The target is an AraC effector-binding domain-containing protein from the Rhizobium/Agrobacterium group: MEDLSPRIVGSPSMLMAVITREYAMGEIDGIPAQWQEFNRLYGALEDTVGDVAYGICTHEDGKDGHFNYHTAIEIAEPSSLLPAGFTFLSLPARVYAVFTLDGHVSGIPPLVQRIFTEWLPASGFRHGAFPDMLERYDERFDPKTGTGITEIWIPIES

The starting design is a 93-residue minibinder: SSLFDSFSGDSAVIIFFAVDFFFLVFLLIRSGRVPESEEEREKLLRILERVAEKLRRKIRELEEEGDEENEEIIRNLRSMYEAALAFIERIRQ

Computed backbone of the complex, before any changes:
């Protein structure tokens, strides 16, 4: 097996327009419908930055076994009224380890497993607390086939 | 571009994405150790067993379809199924 070899990327803060849903672990059958809702509604957004979609994972202390999933696109300014269904999510400036999947998106879970069980323990970094993870989908990804390039961004701290 | 148009087409595959990721993240945040309390251990086992069963069912469904195009998907799902079983075993020790 080849070793994982991420890029290390410093990212400025990002302002996201998001649709957010809370899920219990193991009970995430609603995520596809969440993406369908996002896809139907995001065209009403103004001031979007680029043509990149994100899946953003966050959690709240004290809600063990639950997490929030945010379907997201970056916006330049908070001054616009958001269409119904959207809220703002600010991501702080962070350093990320960025891993690339070239293949079908069903490969993301095994990649994430290897990141946290193999790469991160050997890396000398700690996992950052917020966001927990980003999935990043740009023009290299073909949503019709579910194949292409997907990036997994993991916040890290020294 | 229609970057977002087809996330609905392979919904079951996208579901399997998030389950194992969030499980690993929460376990690593909590120390990577077996939970100390019996209640927390039982909760985690129930989640893992549910995840493993969903994976097993999806793998069998795809195998029964017989499409060569599903080989990569099946391989990825098997990897996660085996990981879930290994972690169940670790927690039960």

The target's site combines hydrophobic side chains, including Met25, Trp35, Phe38 and Tyr137, with polar loops carrying Glu27, Ser106 and Lys144. The binder meets it with an N-terminal loop and three helices. All structures and binding changes here are computed, not measured.

Each variant is compared with the parent, the best design so far. Edited residues belong to the binder, and the residues they contact belong to the target.

## Variant 1: positions 5, 22 and 73

The edits are aspartate 5 to serine, phenylalanine 22 to leucine and isoleucine 73 to asparagine. In the parent, Asp5 grazes Asn39 and Pro143, Phe22 rests on Cys57, and Ile73 on His104.

This variant will presumably bind far more weakly than the parent, and is dropped. Leu22 adds Val112, Phe116 and Met133, while Asn73 hydrogen-bonds to Ser106. Binder positions 72 and 73 both leave His104, which may contribute, but no edit is isolated.

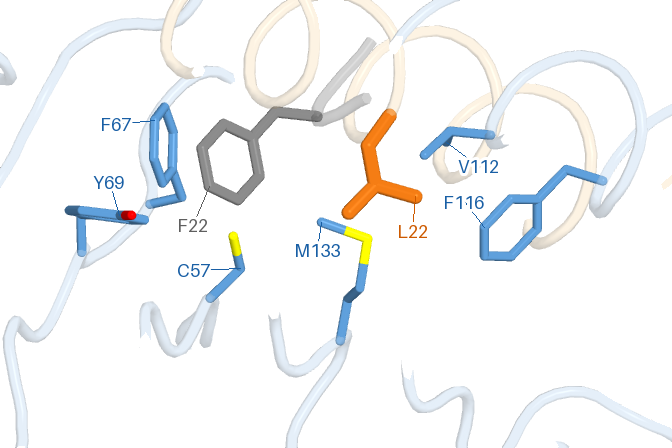
Phenylalanine 22 (old, gray) to leucine (new, orange), with target residues including Cys57, Val112, Phe116 and Met133 in blue. Throughout, dashed lines are the polar contacts of just the one model drawn; a bond that most other predictions lack is treated as absent in the text.

## Variant 2: position 1

The edit is serine 1 to asparagine. Ser1 only brushes Tyr42 and Asp51.

Predicted affinity probably stays level, so the parent stands. Asn1 finds no lasting partner, suggesting that this terminal side chain matters little.

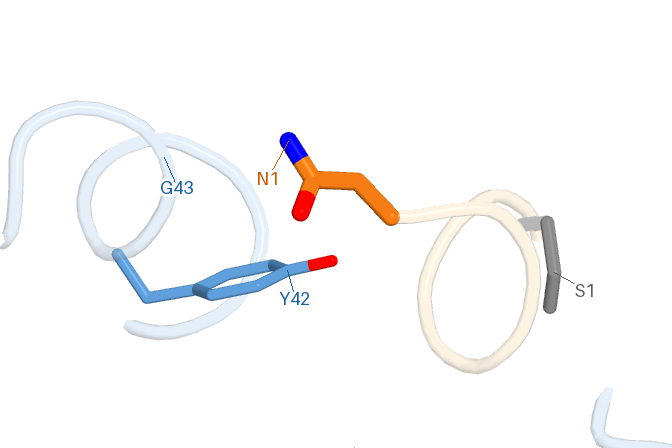
Serine 1 to asparagine near target Tyr42 and Gly43, with the old binder overlaid on the new pose.

## Variant 3: positions 3, 4 and 16

The edits are leucine 3 to proline, phenylalanine 4 to methionine and phenylalanine 16 to alanine. In the loop, Leu3 touches Tyr137 and Asp138, and Phe4 touches Phe38, Asn39, Tyr42 and Ala53. Phe16, in helix 1, has no stable contact.

The computed binding call is a gain, and this variant becomes the parent. The pose shifts: Pro3 adds Glu139, Met4 adds Asp51 and target Ile73, and Ala16 settles against Ile28 and Ile31. Binder Ser8 now hydrogen-bonds to the Pro143 and Lys144 backbones. A stiffer loop and a smaller helix residue may together allow closer seating.

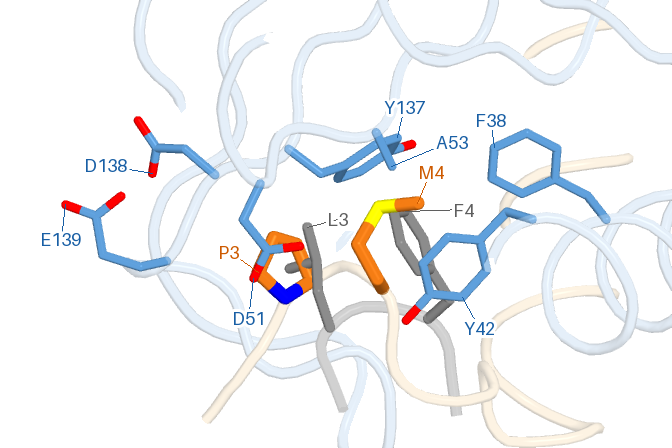
Phenylalanine 4 to methionine and leucine 3 to proline, with target Phe38, Tyr42, Tyr137 and Glu139.

## Variant 4: positions 2, 23 and 34

The edits are serine 2 to asparagine, phenylalanine 23 to arginine and valine 34 to phenylalanine. Ser2 hydrogen-bonds to Asp51, and loop residue Val34 has no partner. Phe23, in helix 1, lies among Met25, Cys57, Thr58, Phe67 and Asp132.

The variant is expected to bind more weakly than the parent and is dropped. Asn2 loses the hydrogen bond, and neither Arg23 nor Phe34 holds a contact. Vacating the partly hydrophobic patch around binder position 23 is a plausible cost.

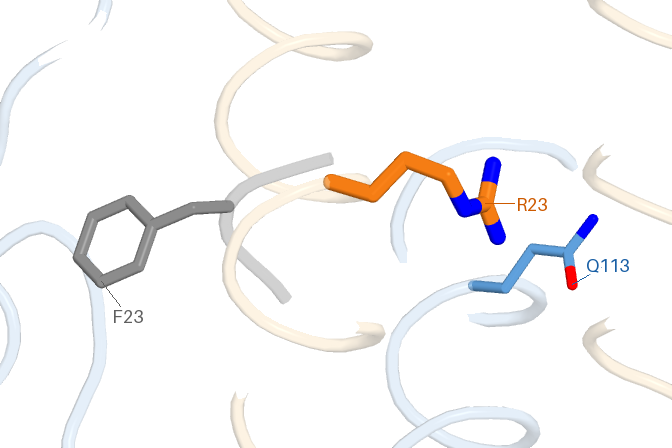
Phenylalanine 23 to arginine and target Gln113, with the old binder overlaid on the new pose.

## Variant 5: position 26

The edit is phenylalanine 26 to leucine, late in helix 1, where the ring touches His59 and His127.

Modelled affinity probably rises above the parent's, and the edit is carried forward. Leu26 keeps His127 and trades His59 for Phe116 and Asp132. The smaller, branched side chain may fit better beside the target's Phe116 ring.

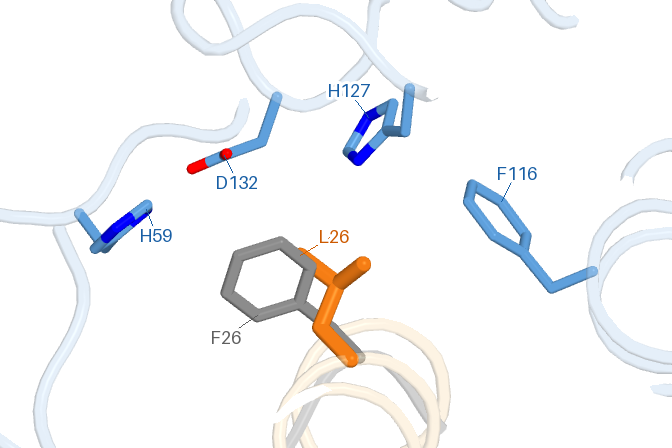
Phenylalanine 26 to leucine, with target His59, Phe116, His127 and Asp132.

## Variant 6: position 5

The edit is aspartate 5 to glutamate. Asp5 skims Asn39, Pro143 and Lys144.

The predicted binding call is no change, and the parent stays. The longer Glu5 forms a salt bridge with Lys144, perhaps too exposed to water to add much.

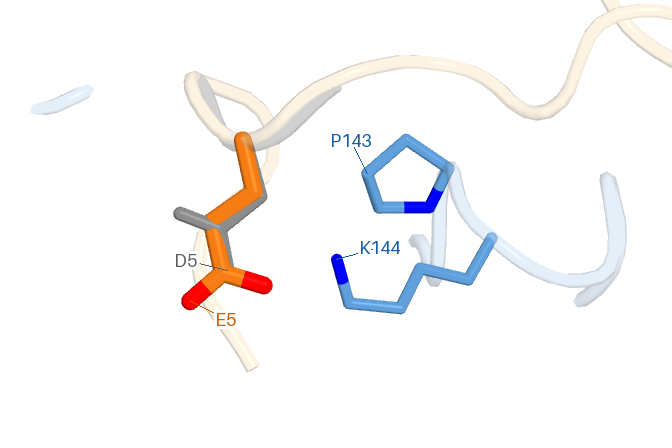
Aspartate 5 to glutamate, with target Pro143 and Lys144.

## Variant 7: positions 7, 20 and 23

The edits are phenylalanine 7 to leucine, aspartate 20 to asparagine and phenylalanine 23 to proline. Phe7 touches Trp35, Tyr137, Phe141 and Pro143, Asp20 meets Met25, Gly26 and Ile28, and Phe23 covers the Cys57 patch.

Weaker binding than the parent's is expected, so the variant is dropped. Leu7 loses Tyr137, Asn20 adds a hydrogen bond to the Glu27 backbone, and Pro23 keeps only Met25 and Phe67. Proline may both underfill the patch and strain helix 1, though its effect is not isolated.

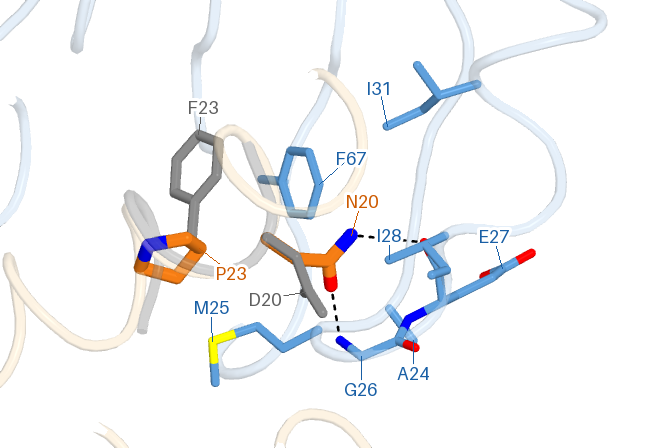
Aspartate 20 to asparagine and phenylalanine 23 to proline, with target Met25, Gly26, Glu27 and Phe67.

## Variant 8: position 17

The edit is phenylalanine 17 to valine, in helix 1. Phe17 only grazes Ile28.

Predicted affinity probably sinks below the parent's, so Phe17 stays. Val17 also grazes Ile28, leaving the result unexplained locally. Binder Arg50 and Asn76 lose hydrogen bonds to the target's backbone, hinting that the ring helps position the other helices.

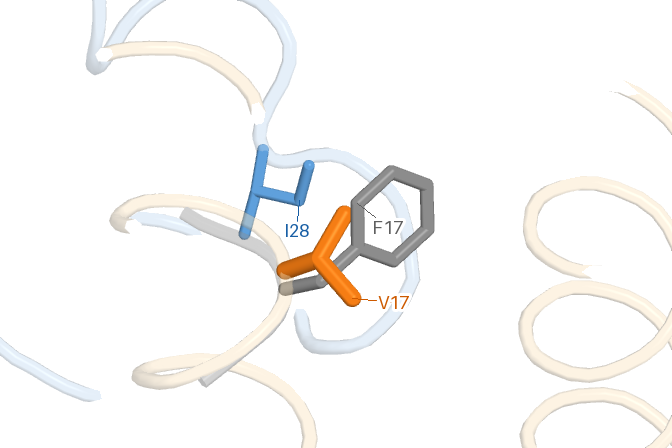
Phenylalanine 17 to valine, with target Ile28.

## Variant 9: positions 8, 54 and 80

The edits are serine 8 to lysine, lysine 54 to tyrosine and methionine 80 to leucine. Ser8 shares a backbone hydrogen bond with Pro143, Lys54 in helix 2 forms a salt bridge with Asp29, and Met80 in helix 3 touches Pro109.

The computed binding call is a loss, and the parent stands. Leu80 keeps Pro109, but Lys8 loses the backbone bond and Tyr54 has no partner. Either missing polar link could be responsible.

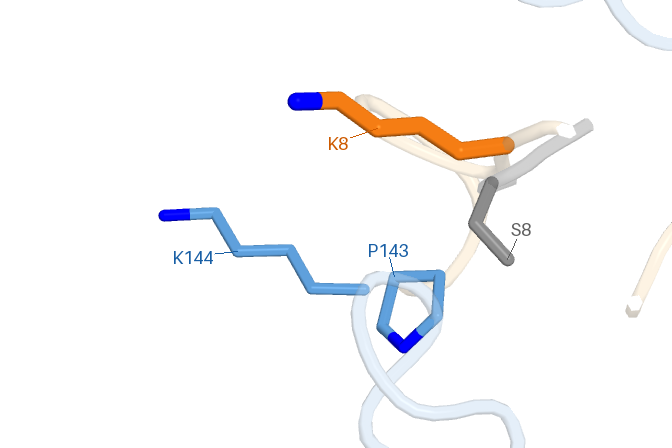
Serine 8 to lysine, with target Pro143 and Lys144.

## Variant 10: positions 7, 9 and 11

The edits are phenylalanine 7 to leucine, glycine 9 to glutamate and serine 11 to valine. Phe7 sits among Trp35, Tyr137, Phe141 and Pro143. At the start of helix 1, Gly9 has no partner and Ser11 hydrogen-bonds to the Gly146 backbone.

This variant is expected to bind more strongly than the parent and replaces it. Leu7 keeps Trp35 and Pro143, Glu9 stays free, and Val11 lies against Thr145 and Gly146. The new packing may help, as may a helix steadied by replacing glycine, but the credit cannot be divided.

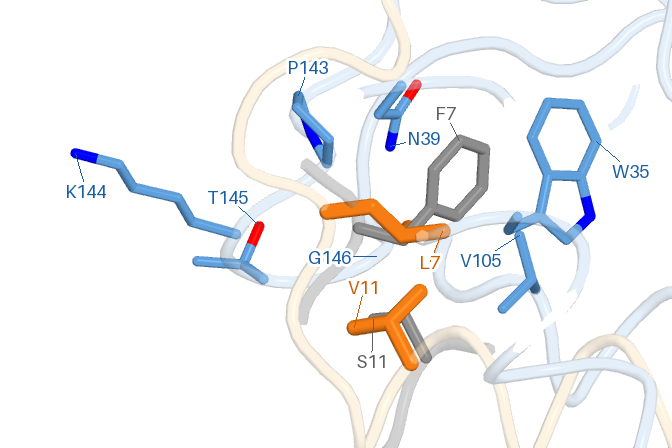
Serine 11 to valine and phenylalanine 7 to leucine, with target Trp35, Pro143, Thr145 and Gly146.

## Variant 11: positions 5, 6 and 23

The edits are aspartate 5 to glycine, serine 6 to glycine and phenylalanine 23 to arginine. Asp5 makes only glancing contacts, Ser6 touches Lys144, and Phe23 occupies the Cys57 patch.

Modelled affinity probably falls below the parent's, and the edits are dropped. Arg23 forms a salt bridge with Asp132 but loses Cys57 and Thr58, while the glycines scarcely reach the target. The charge pair may be a poor substitute for the ring, and the glycines may loosen the loop.

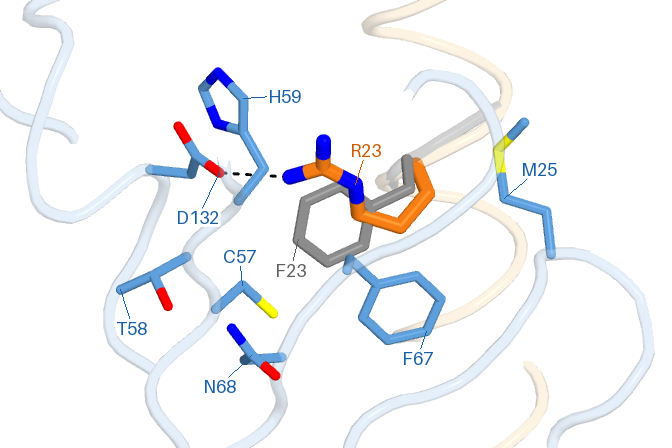
Phenylalanine 23 to arginine, with target Met25, Cys57, Phe67 and Asp132.

## Variant 12: position 19

The edit is valine 19 to alanine. From mid-helix 1, Val19 touches Ile31, Cys57, Phe67 and Tyr69.

The predicted binding call is no change, so the parent stays. Ala19 retains only Tyr69, suggesting that neighbouring binder residues suffice to hold the helix.

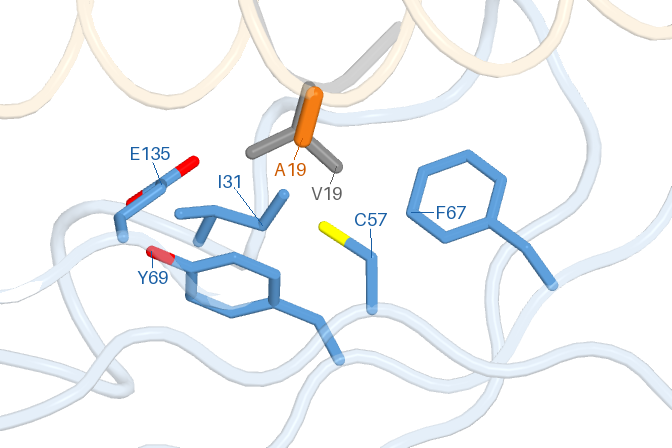
Valine 19 to alanine, with target Ile31, Cys57, Phe67 and Tyr69.

## Variant 13: positions 3, 11 and 16

The edits are proline 3 to isoleucine, valine 11 to threonine and alanine 16 to phenylalanine. Pro3 spans Asp51 through Ala53, Tyr137 and Asp138. Val11 touches Thr145 and Gly146, and Ala16 touches Ile28 and Ile31.

The variant is predicted to bind far more weakly than the parent and is dropped. Ile3 leaves the Asp51 stretch, Thr11 moves to Val105, and Phe16 adds Asp29. Binder Ser8 loses its hydrogen bonds to Pro143 and Lys144. Added bulk at 16 and a less rigid loop may together unseat the N-terminal segment.

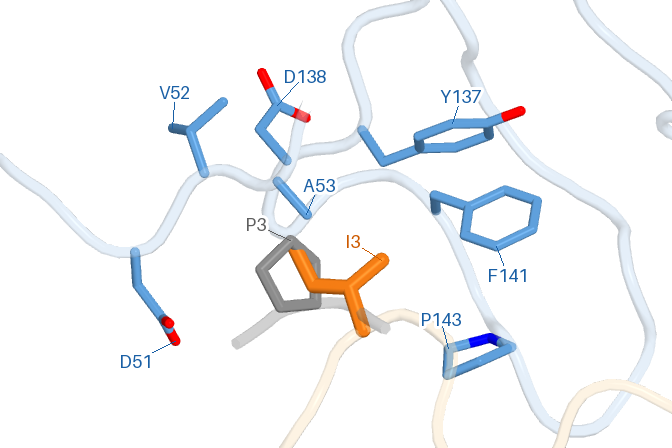
Proline 3 to isoleucine, with target Asp51, Ala53, Tyr137 and Phe141.

## Variant 14: position 79

The edit is serine 79 to glutamate, at a helix 3 position with no stable contact.

Computed affinity probably stays level, and the parent is kept. Glu79 just brushes Pro110, apparently too peripheral to matter.

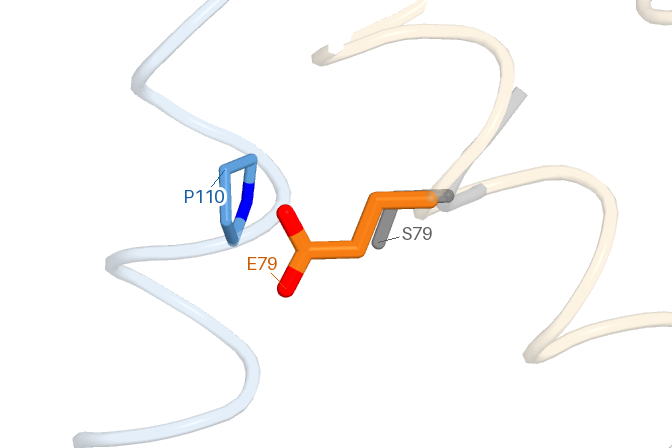
Serine 79 to glutamate, with target Pro110.

## Variant 15: positions 2, 22 and 76

The edits are serine 2 to leucine, phenylalanine 22 to aspartate and asparagine 76 to alanine. Ser2 meets Tyr42, Phe22 touches Cys57, Val112, Phe116, Asp132 and Met133, and Asn76 hydrogen-bonds to Ser106.

The modelled binding call is no change, and the parent stands. Leu2 adds Phe38, Asp51, Val52 and target Ile73. Asp22 packs less and sits near the like-charged Glu135, while Ala76 loses the hydrogen bonds. Gains in the loop may offset losses elsewhere.

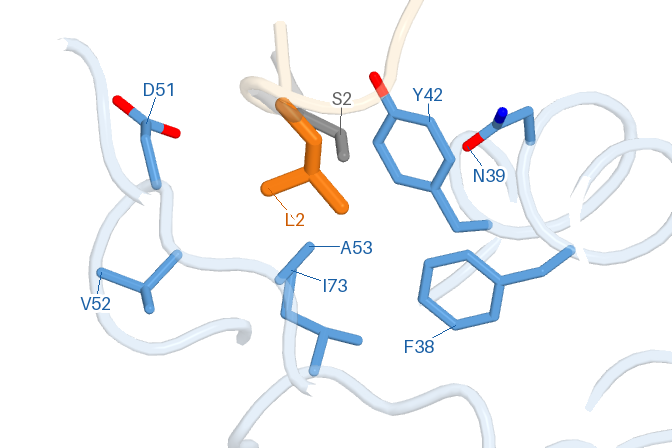
Serine 2 to leucine, with target Phe38, Tyr42, Val52 and Ile73.

## Variant 16: position 27

The edit is leucine 27 to glutamine, in helix 1. Leu27 leans on Met25.

Binding is expected to be on par with the parent, which stays. Gln27 hardly reaches Met25, but other binder residues also cover that methionine and may compensate.

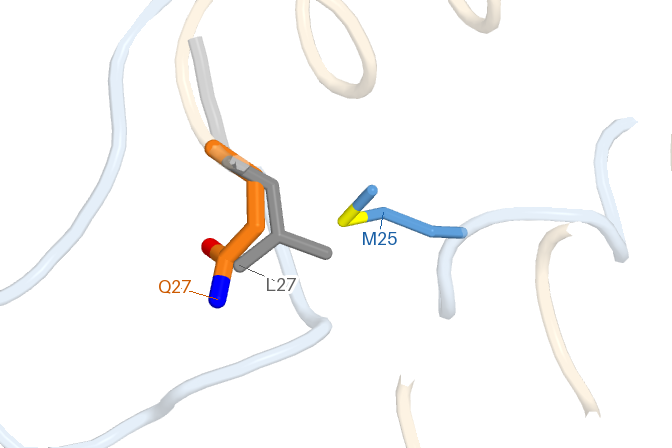
Leucine 27 to glutamine, with target Met25.

## Variant 17: position 76

The edit is asparagine 76 to serine, in helix 3. Asn76 hydrogen-bonds to both the backbone and side chain of Ser106.

Predicted affinity probably holds level, so the parent remains. Ser76 keeps the bond to the backbone, suggesting that the other is dispensable.

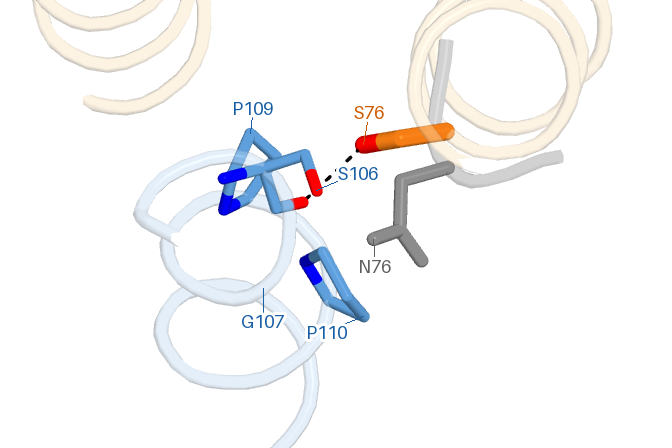
Asparagine 76 to serine, with target Ser106, Gly107, Pro109 and Pro110.

## Variant 18: positions 4, 8 and 51

The edits are methionine 4 to tyrosine, serine 8 to glutamine and valine 51 to proline. Met4 nestles among Trp35, Ala53, Tyr137 and Phe141, with its backbone bonded to Asn39. Ser8 hydrogen-bonds to Pro143 and Lys144, and Val51 touches Met25.

The computed binding call is a loss, and the edits are dropped. Tyr4 touches only Phe38 and Ala53, Gln8 loses the Lys144 bond, and Pro51 moves to Ile28. A poorer loop fit or proline strain in helix 2 could explain it.

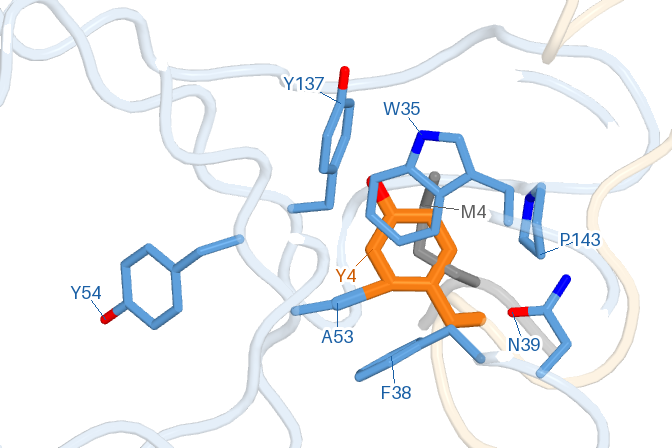
Methionine 4 to tyrosine, with target Trp35, Phe38, Ala53 and Tyr137.

## The final design

Variant 10 is the best overall, carrying the edits of variants 3 and 5 with its own. It is predicted to bind far better than the start, with a confidently modelled interface.

Its sequence is: SSPMDSLSEDVAVIIAFAVDFFFLVLLLIRSGRVPESEEEREKLLRILERVAEKLRRKIRELEEEGDEENEEIIRNLRSMYEAALAFIERIRQ

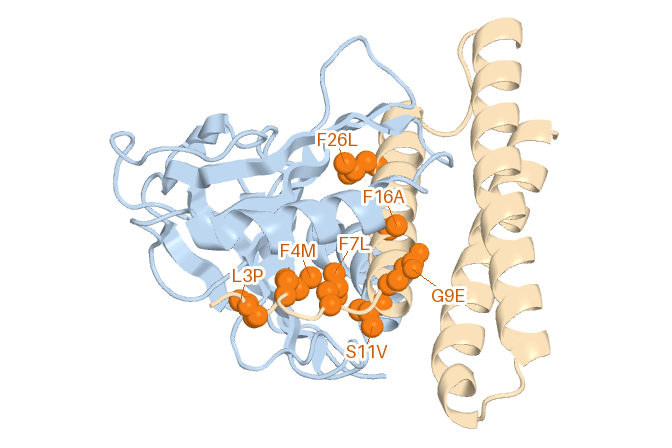
The final complex, with the target pale blue, the binder pale orange and side chains that differ from the start as orange spheres.

## What this target wants

The predictions favor a closely seated N-terminal loop leading into a largely hydrophobic helix. Binder Pro3, Met4 and Leu7 cover the surface around target Trp35 and Tyr137, while binder Ser8 and Val11 hold the target loop from Pro143 to Gly146. A small binder Ala16 suits target Ile28 and Ile31. These preferences all come from combined edits.

Along helix 1, single edits favor leucine over phenylalanine at 26, and phenylalanine over valine at 17 despite its minimal contact. The predictions also favor keeping binder Phe23 against target Cys57 and Phe67 and, more tentatively, binder Lys54 beside target Asp29 and binder Ile73 beside target His104.

Binder positions 1, 5, 19, 27, 76 and 79 tolerate the single edits tried, so a contact gained or lost need not alter predicted binding. The combined edits argue against proline within helices, arginine at 23, bulk at 16, long side chains at 8 and paired glycines in the loop.